Mutating a minibinder against lipoprotein LpqN

The target is lipoprotein LpqN from Arthrobacter.

Target sequence: MAGWVTRTIRPPLEVAVRAPAGWERVDVEHTELVLALAGMPAGVFRPSFVVVSYFSEEPLPQIALRAAEEAQQEYEDPLLISSEYLEHFGRAGRRIEFTYRIGETTVFVRRWILKLESRCLDVIASSTVGQVPLVRGAFDAMFSSLAWESAAA

Starting binder: SALNDAIDKFVDKYEETSDDEEEAQKLVPRAIIALLPGALNRGDEEELDEYIDDVLDVIDEAEEN

Computed backbone of the complex, before any changes:
């Protein structure tokens, strides 16, 4: 059942993402929100959409450069596809896409980093390359629906 | 759970130089990319631990180079 998924975070940032039909919330520590495609058989790579937040005083270009360097250096057989500027509800951000390999599986990652005032929202959508046609639309829709509200500290 | 333990192991690996919880939180995206989607659907705890160790070994070798 599609619908809005929200979670209160500490300290005061509330995050909301509209979950498409077939996606379910998974409770994972250290994250604001995890949505994963339901009904995947055991052992099958399970596509996911994850929102993480952290405090950062760094300018967005430095954060994005480090993310792109990590994509090129920390994973096996990496391939950086793109790194693009974007704006989402008036906030500057970057979208970074890359693939890497785990065993015989090639993983596709689309990562958005949004710079809020003293925080970043770091959004990671991943699947296998073969699953991309199945999930690309859902990833786009979930990111487009991403909203947040800062509560007073 | 084994999934949360995997995230914690990965974050702890990359917290080597910081006692700061907020700096450690910056490492969670790396753990998510490397571990979470594959780990979400491993039912056998031993199989999950093996998967996690394999991924961490690959990342450690990549960092050395």

All structures and outcomes here are computed predictions, untested by experiment.

The first step puts lysine in place of the binder's Arg30, which forms salt bridges with target Glu70 and Glu74, and valine in place of Pro37, which rests on target Phe45. Predicted binding worsens sharply, with no reliable placement of the binder. Lysine may bridge the acids less well, or valine may reshape the second helix; the two effects cannot be separated.

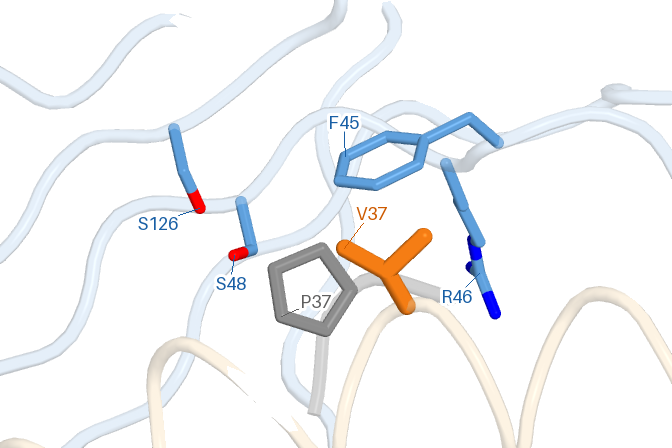
Valine in place of binder Pro37, overlaid on the earlier pose, with the old side chain gray, the new one orange, and target Phe45, Arg46, Ser48 and Ser126 blue. Throughout, dashed lines are the polar contacts of just the one model drawn; some don't hold up in repeat predictions, and the text doesn't count them.

Next come lysine in place of Ile59 and asparagine in place of Glu63, third-helix residues that respectively graze and sit near target Glu74. This binder roughly matches the current lead, still the starting design, in predicted binding. Lys59 forms a salt bridge with Glu74 and the like-charge pairing at 63 disappears, but the contacts do not explain why this brings no gain.

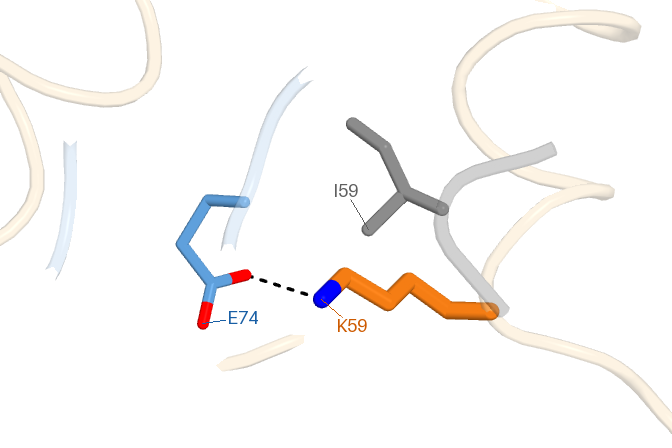
Lysine in place of binder Ile59 beside target Glu74, with the old binder overlaid on the new pose.

The third step tries leucine in place of binder Val28, which touches target His30 and Val52, and glutamate in place of Ala62, which skims target Gln73. Against the current lead, the variant loses on predicted affinity. Leu28 keeps only His30, Glu62 approaches the like-charged Glu74, and binder Gln25 loses its hydrogen bonds to the backbone of target His30 and Ser53. Crowding or repulsion could be responsible.

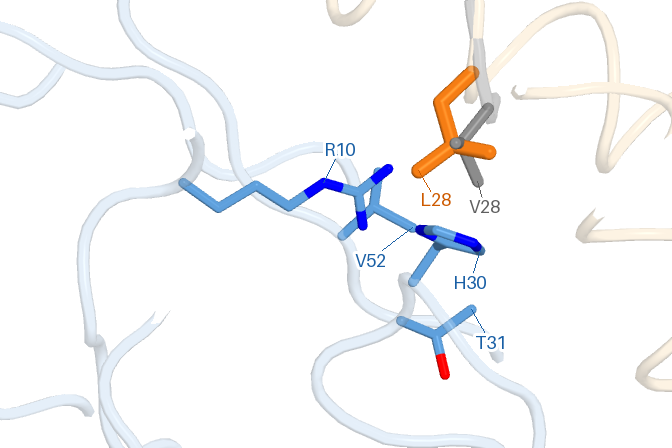
Leucine in place of binder Val28, with target Arg10, His30, Thr31 and Val52.

Now take leucine in place of Asp8, which hydrogen-bonds to target His30 near the acidic Glu29, and tryptophan in place of Ile32, which lies against target Val50 and Ile124. On this prediction, the pair would make binding weaker. Leu8 meets Glu29 but cannot keep the hydrogen bond, while Trp32 reaches target Val28 and Val34 at the expense of Ile124. Either loss may outweigh the added hydrophobic surface.

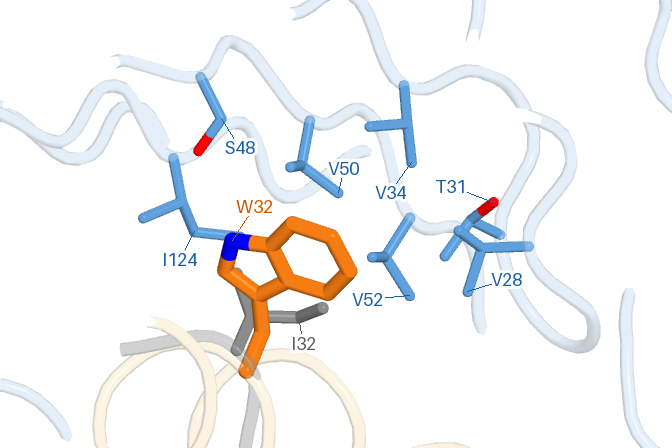
Tryptophan in place of binder Ile32, with target Val28, Val34, Val50 and Ile124.

Consider methionine in place of Lys26, which lies along target Tyr54 and Ser56, with tryptophan in place of Ile33, which nestles among target Tyr75, Phe98, Tyr100, Val109, Arg111 and Ile124. The combination tends to worsen modelled binding. Met26 only brushes Tyr54, and Trp33 retains just Tyr75, Phe98 and Ile124, losing a backbone hydrogen bond to Tyr100 as well. The indole may be too bulky to settle in.

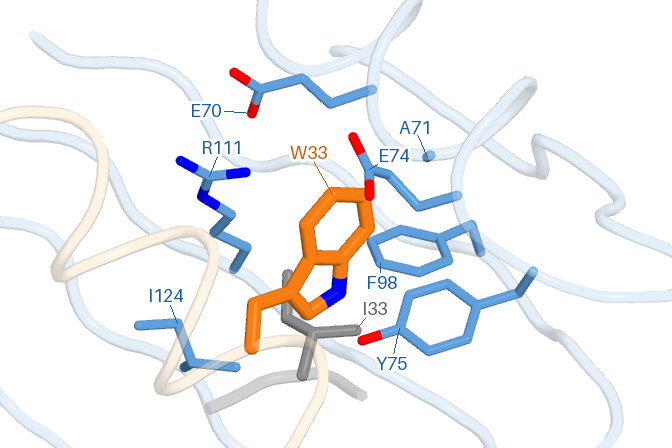
Tryptophan in place of binder Ile33, with target Tyr75, Phe98, Arg111 and Ile124.

The sixth step has aspartate in place of both Asn41, a loop residue hydrogen-bonded to the backbone of target Val44, and Glu63, near target Glu74. Predicted binding holds about level. Asp41 trades the hydrogen bond for contact with target Gly43 and Val44, and Asp63 still faces a like charge. That hydrogen bond seems replaceable.

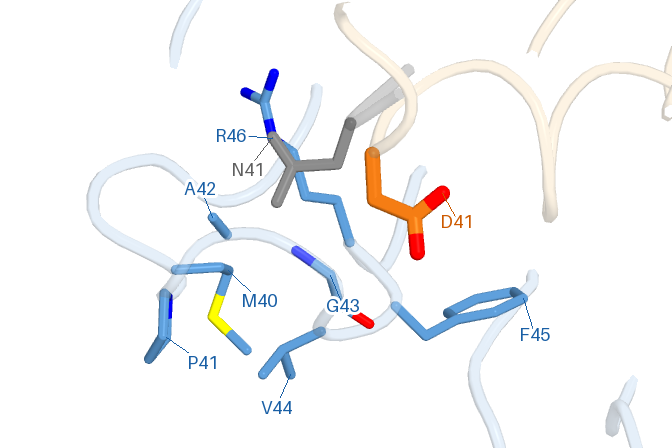
Aspartate in place of binder Asn41, beside the target loop from Met40 to Arg46.

Then come alanine in place of Pro29, which touches target Val52, Tyr54 and Asp122, and phenylalanine in place of Ile33, in its largely hydrophobic pocket. This binder outperforms the current lead in predicted binding and replaces it. The pose shifts: Ala29 keeps only Tyr54, while Phe33 leaves the tyrosines to lie across target Val50, Val52, Arg111, Asp122 and Ile124. Binder Ile7 and Val11 also reach target His30. Plausibly alanine frees room that the flat ring fills, though neither mutation is tested alone.

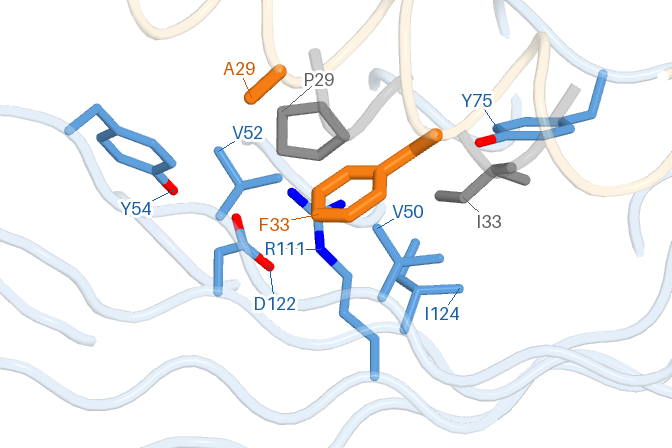
Phenylalanine in place of binder Ile33 and alanine in place of Pro29, with target Val50, Val52, Tyr54, Arg111, Asp122 and Ile124.

On this new background, the next step puts valine in place of Phe33, over the target's strands, and alanine in place of Pro37, now touching target Phe45 and Ser126. The variant loses heavily on predicted affinity, and no dependable pose emerges. Both side chains shrink, probably leaving too little nonpolar surface to seat the helix.

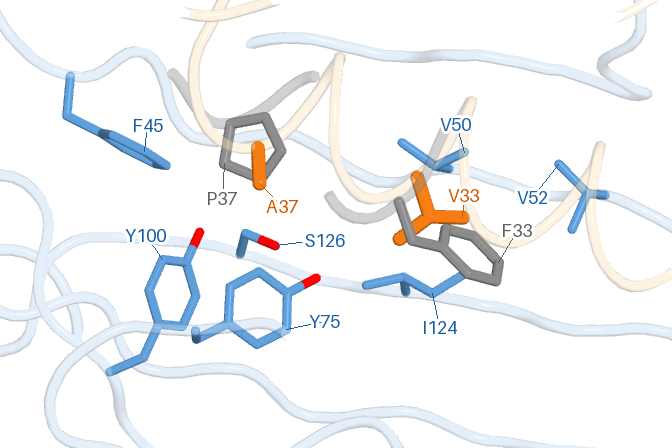
Valine in place of binder Phe33 and alanine in place of Pro37, with target Phe45, Val50, Val52, Ile124 and Ser126.

The ninth step pairs tryptophan in place of that same Phe33 with leucine in place of Lys26, which now touches target Tyr54 and Arg66 and forms a salt bridge with Glu58. On this prediction, binding would be much weaker, and the binder's position becomes uncertain. Excess bulk at 33 would fit the earlier tryptophan result, but both variants also remove Lys26.

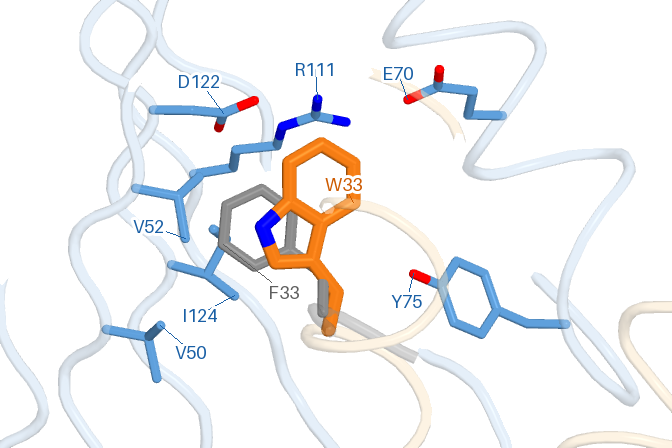
Tryptophan in place of binder Phe33, with target Val50, Val52, Arg111, Asp122 and Ile124.

Consider next methionine in place of Glu22, which touches target Phe55, and phenylalanine in place of Leu40, which leans on target Arg46. Together they worsen modelled binding greatly. Met22 adds target Glu57, and Phe40 adds target Val26, Val34 and Ser48, while binder Asn41 loses a hydrogen bond to the backbone of target Pro41. The contacts hardly explain so large a drop; more of them need not mean a better fit.

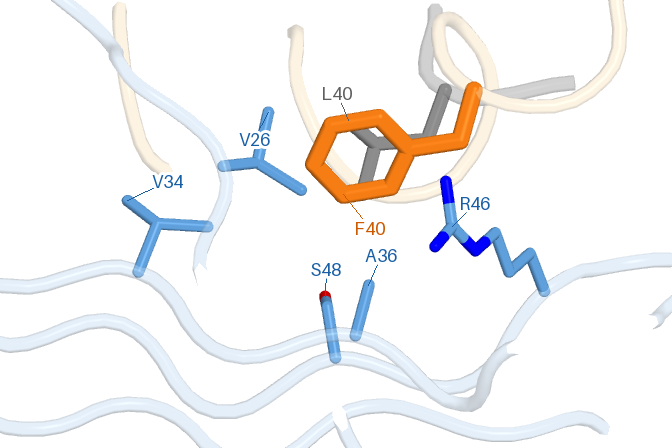
Phenylalanine in place of binder Leu40, with target Val26, Val34, Arg46 and Ser48.

The following step puts aspartate in place of Glu15, salt-bridged to target Arg7, and glutamate in place of Ala29, against target Tyr54. Predicted binding falls steeply. Asp15 loses Arg7. Glu29 on the binder gains a salt bridge with target Arg111 but sits close to Asp122, and binder Lys26 comes off Tyr54. Forcing a carboxylate into this snug spot beside another acid is probably costly.

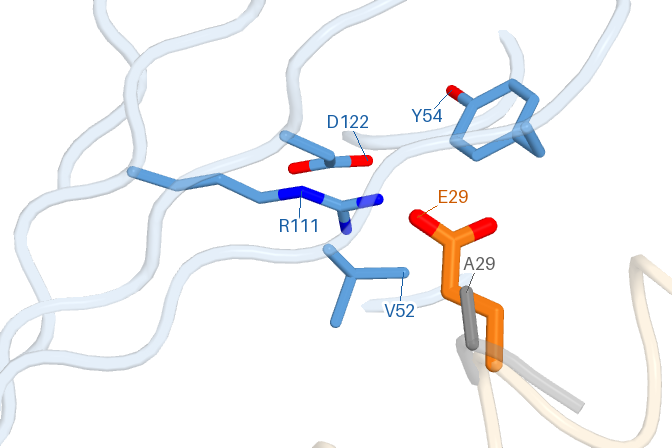
Glutamate in place of binder Ala29, with target Val52, Tyr54, Arg111 and Asp122.

Aspartate in place of Glu15, the partner of target Arg7, comes again, now with leucine in place of Ile7, which touches target His30. This binder about equals the current lead in predicted binding. Leu7 only skims target Val28, Glu29 and His30, and Asp15 again has no lasting contact. The Arg7 salt bridge thus looks dispensable, which points to glutamate at 29 as the main trouble in the previous step.

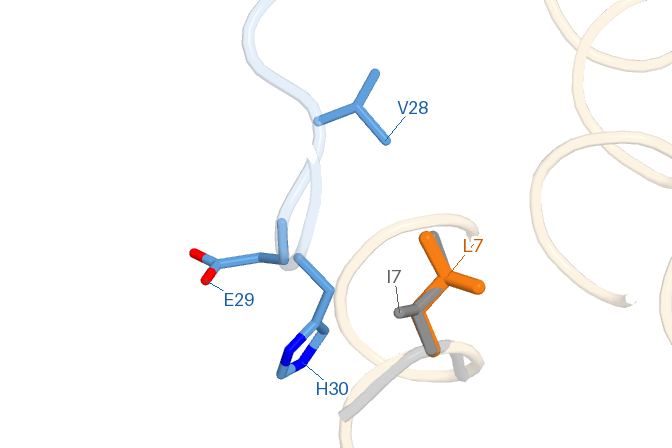
Leucine in place of binder Ile7, with target Val28, Glu29 and His30.

Next are methionine in place of Pro37, against target Phe45 and Ser126, and serine in place of Ala62, which grazes target Gln73. The variant loses badly on predicted affinity, with no trustworthy pose. Since Ala62 is so peripheral, proline is the likelier loss. Valine, alanine and methionine at 37 all accompany this collapse, suggesting that the ring or the helix shape it imposes matters.

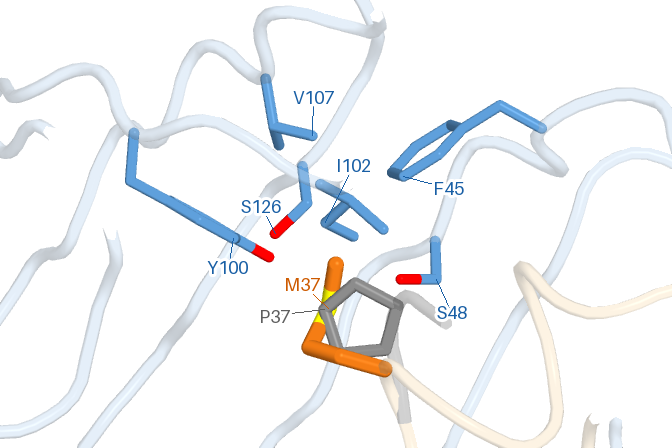
Methionine in place of binder Pro37, with target Phe45, Tyr100, Val107 and Ser126.

Another step brings glutamine in place of Glu15, paired with target Arg7, and arginine in place of Lys26, which contacts target Tyr54, Glu58 and Arg66. On this prediction, binding would be weaker. Gln15 loses Arg7, and Arg26 abandons Tyr54 and Glu58 for a salt bridge with target Glu70, staying close to the like-charged Arg66. As losing Arg7 was tolerated before, lysine's particular fit probably matters beyond its charge.

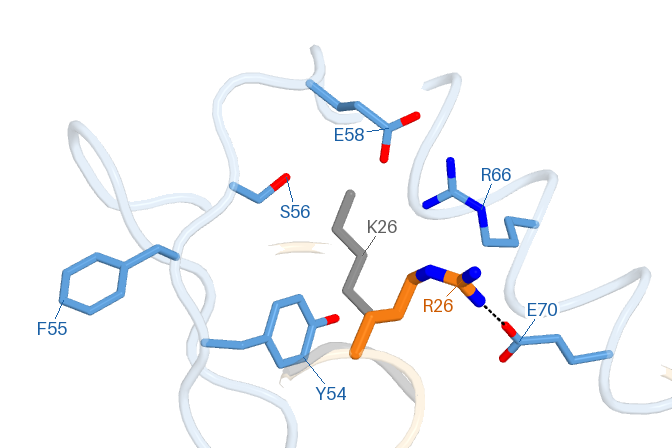
Arginine in place of binder Lys26, with target Tyr54, Glu58, Arg66 and Glu70.

Consider valine in place of Leu36, which presses on target Val28, Val34 and Val50, with phenylalanine in place of Ile59, against target Glu74. The pair improves modelled binding and becomes the current lead. Val36 only brushes target Val28 and Val50, Phe59 stays against Glu74, and binder Phe33 additionally reaches target Val123. Less bulk at 36 may let the helix settle closer, though the ring at 59 could contribute too.

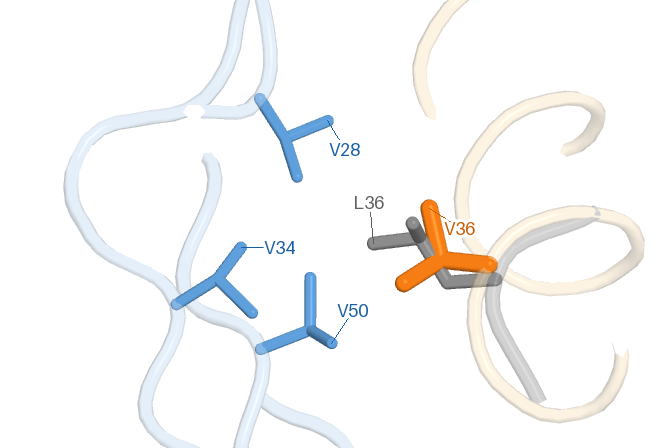
Valine in place of binder Leu36, with target Val28, Val34 and Val50.

Glutamate then goes in place of both Gln25, which touches target Arg10 and Tyr54 and hydrogen-bonds to the Phe55 backbone, and Ala62, now without a steady partner. Predicted binding holds about even, so the current lead stays. Glu25 keeps Tyr54 and the hydrogen bond and swaps Arg10 for a salt bridge with target Arg119, apparently a fair exchange. Glu62 makes no persistent contact.

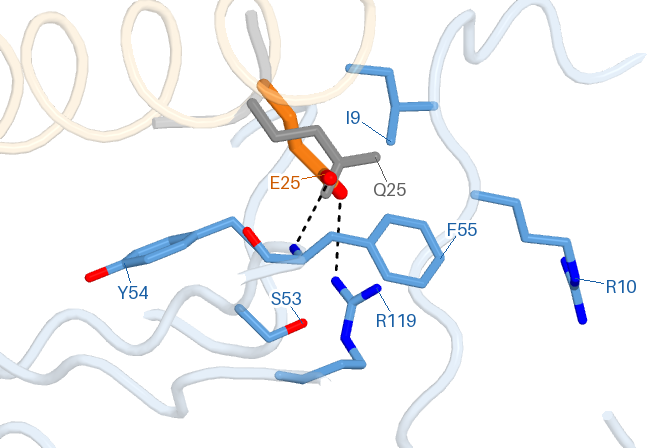
Glutamate in place of binder Gln25, with target Arg10, Tyr54, Phe55 and Arg119.

The best design carries Ala29, Phe33, Val36 and Phe59. It is predicted to bind far better than the start, with a confidently modelled interface.

Final binder: SALNDAIDKFVDKYEETSDDEEEAQKLVARAIFALVPGALNRGDEEELDEYIDDVLDVFDEAEEN

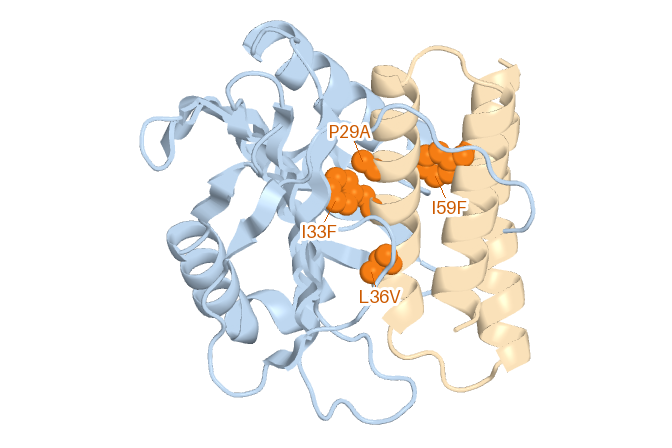
The final complex, with the target pale blue, the binder pale orange, and side chains that differ from the start as orange spheres.

Although the mutations all come in pairs, the predictions favor a second helix fitted closely to the target's strands. Its center is phenylalanine at binder position 33, over target Val50, Val52 and Ile124, flanked by small side chains at 29 and 36, with Pro37 against target Phe45. Around this core, they favor keeping binder Lys26 by target Tyr54 and Glu58, Arg30 by target Glu70 and Glu74, and Leu40 by target Arg46. Phenylalanine suits 59, glutamine or glutamate serves at 25, and the first helix covers target His30.

The predictions disfavor variants that replace Pro37 or Lys26, put tryptophan or valine at 33, add bulk at 28, 32 or 40, or place an acid at 29 beside target Asp122. Extra salt bridges at the rim bring no evident predicted gain, so shape at the center appears to matter more.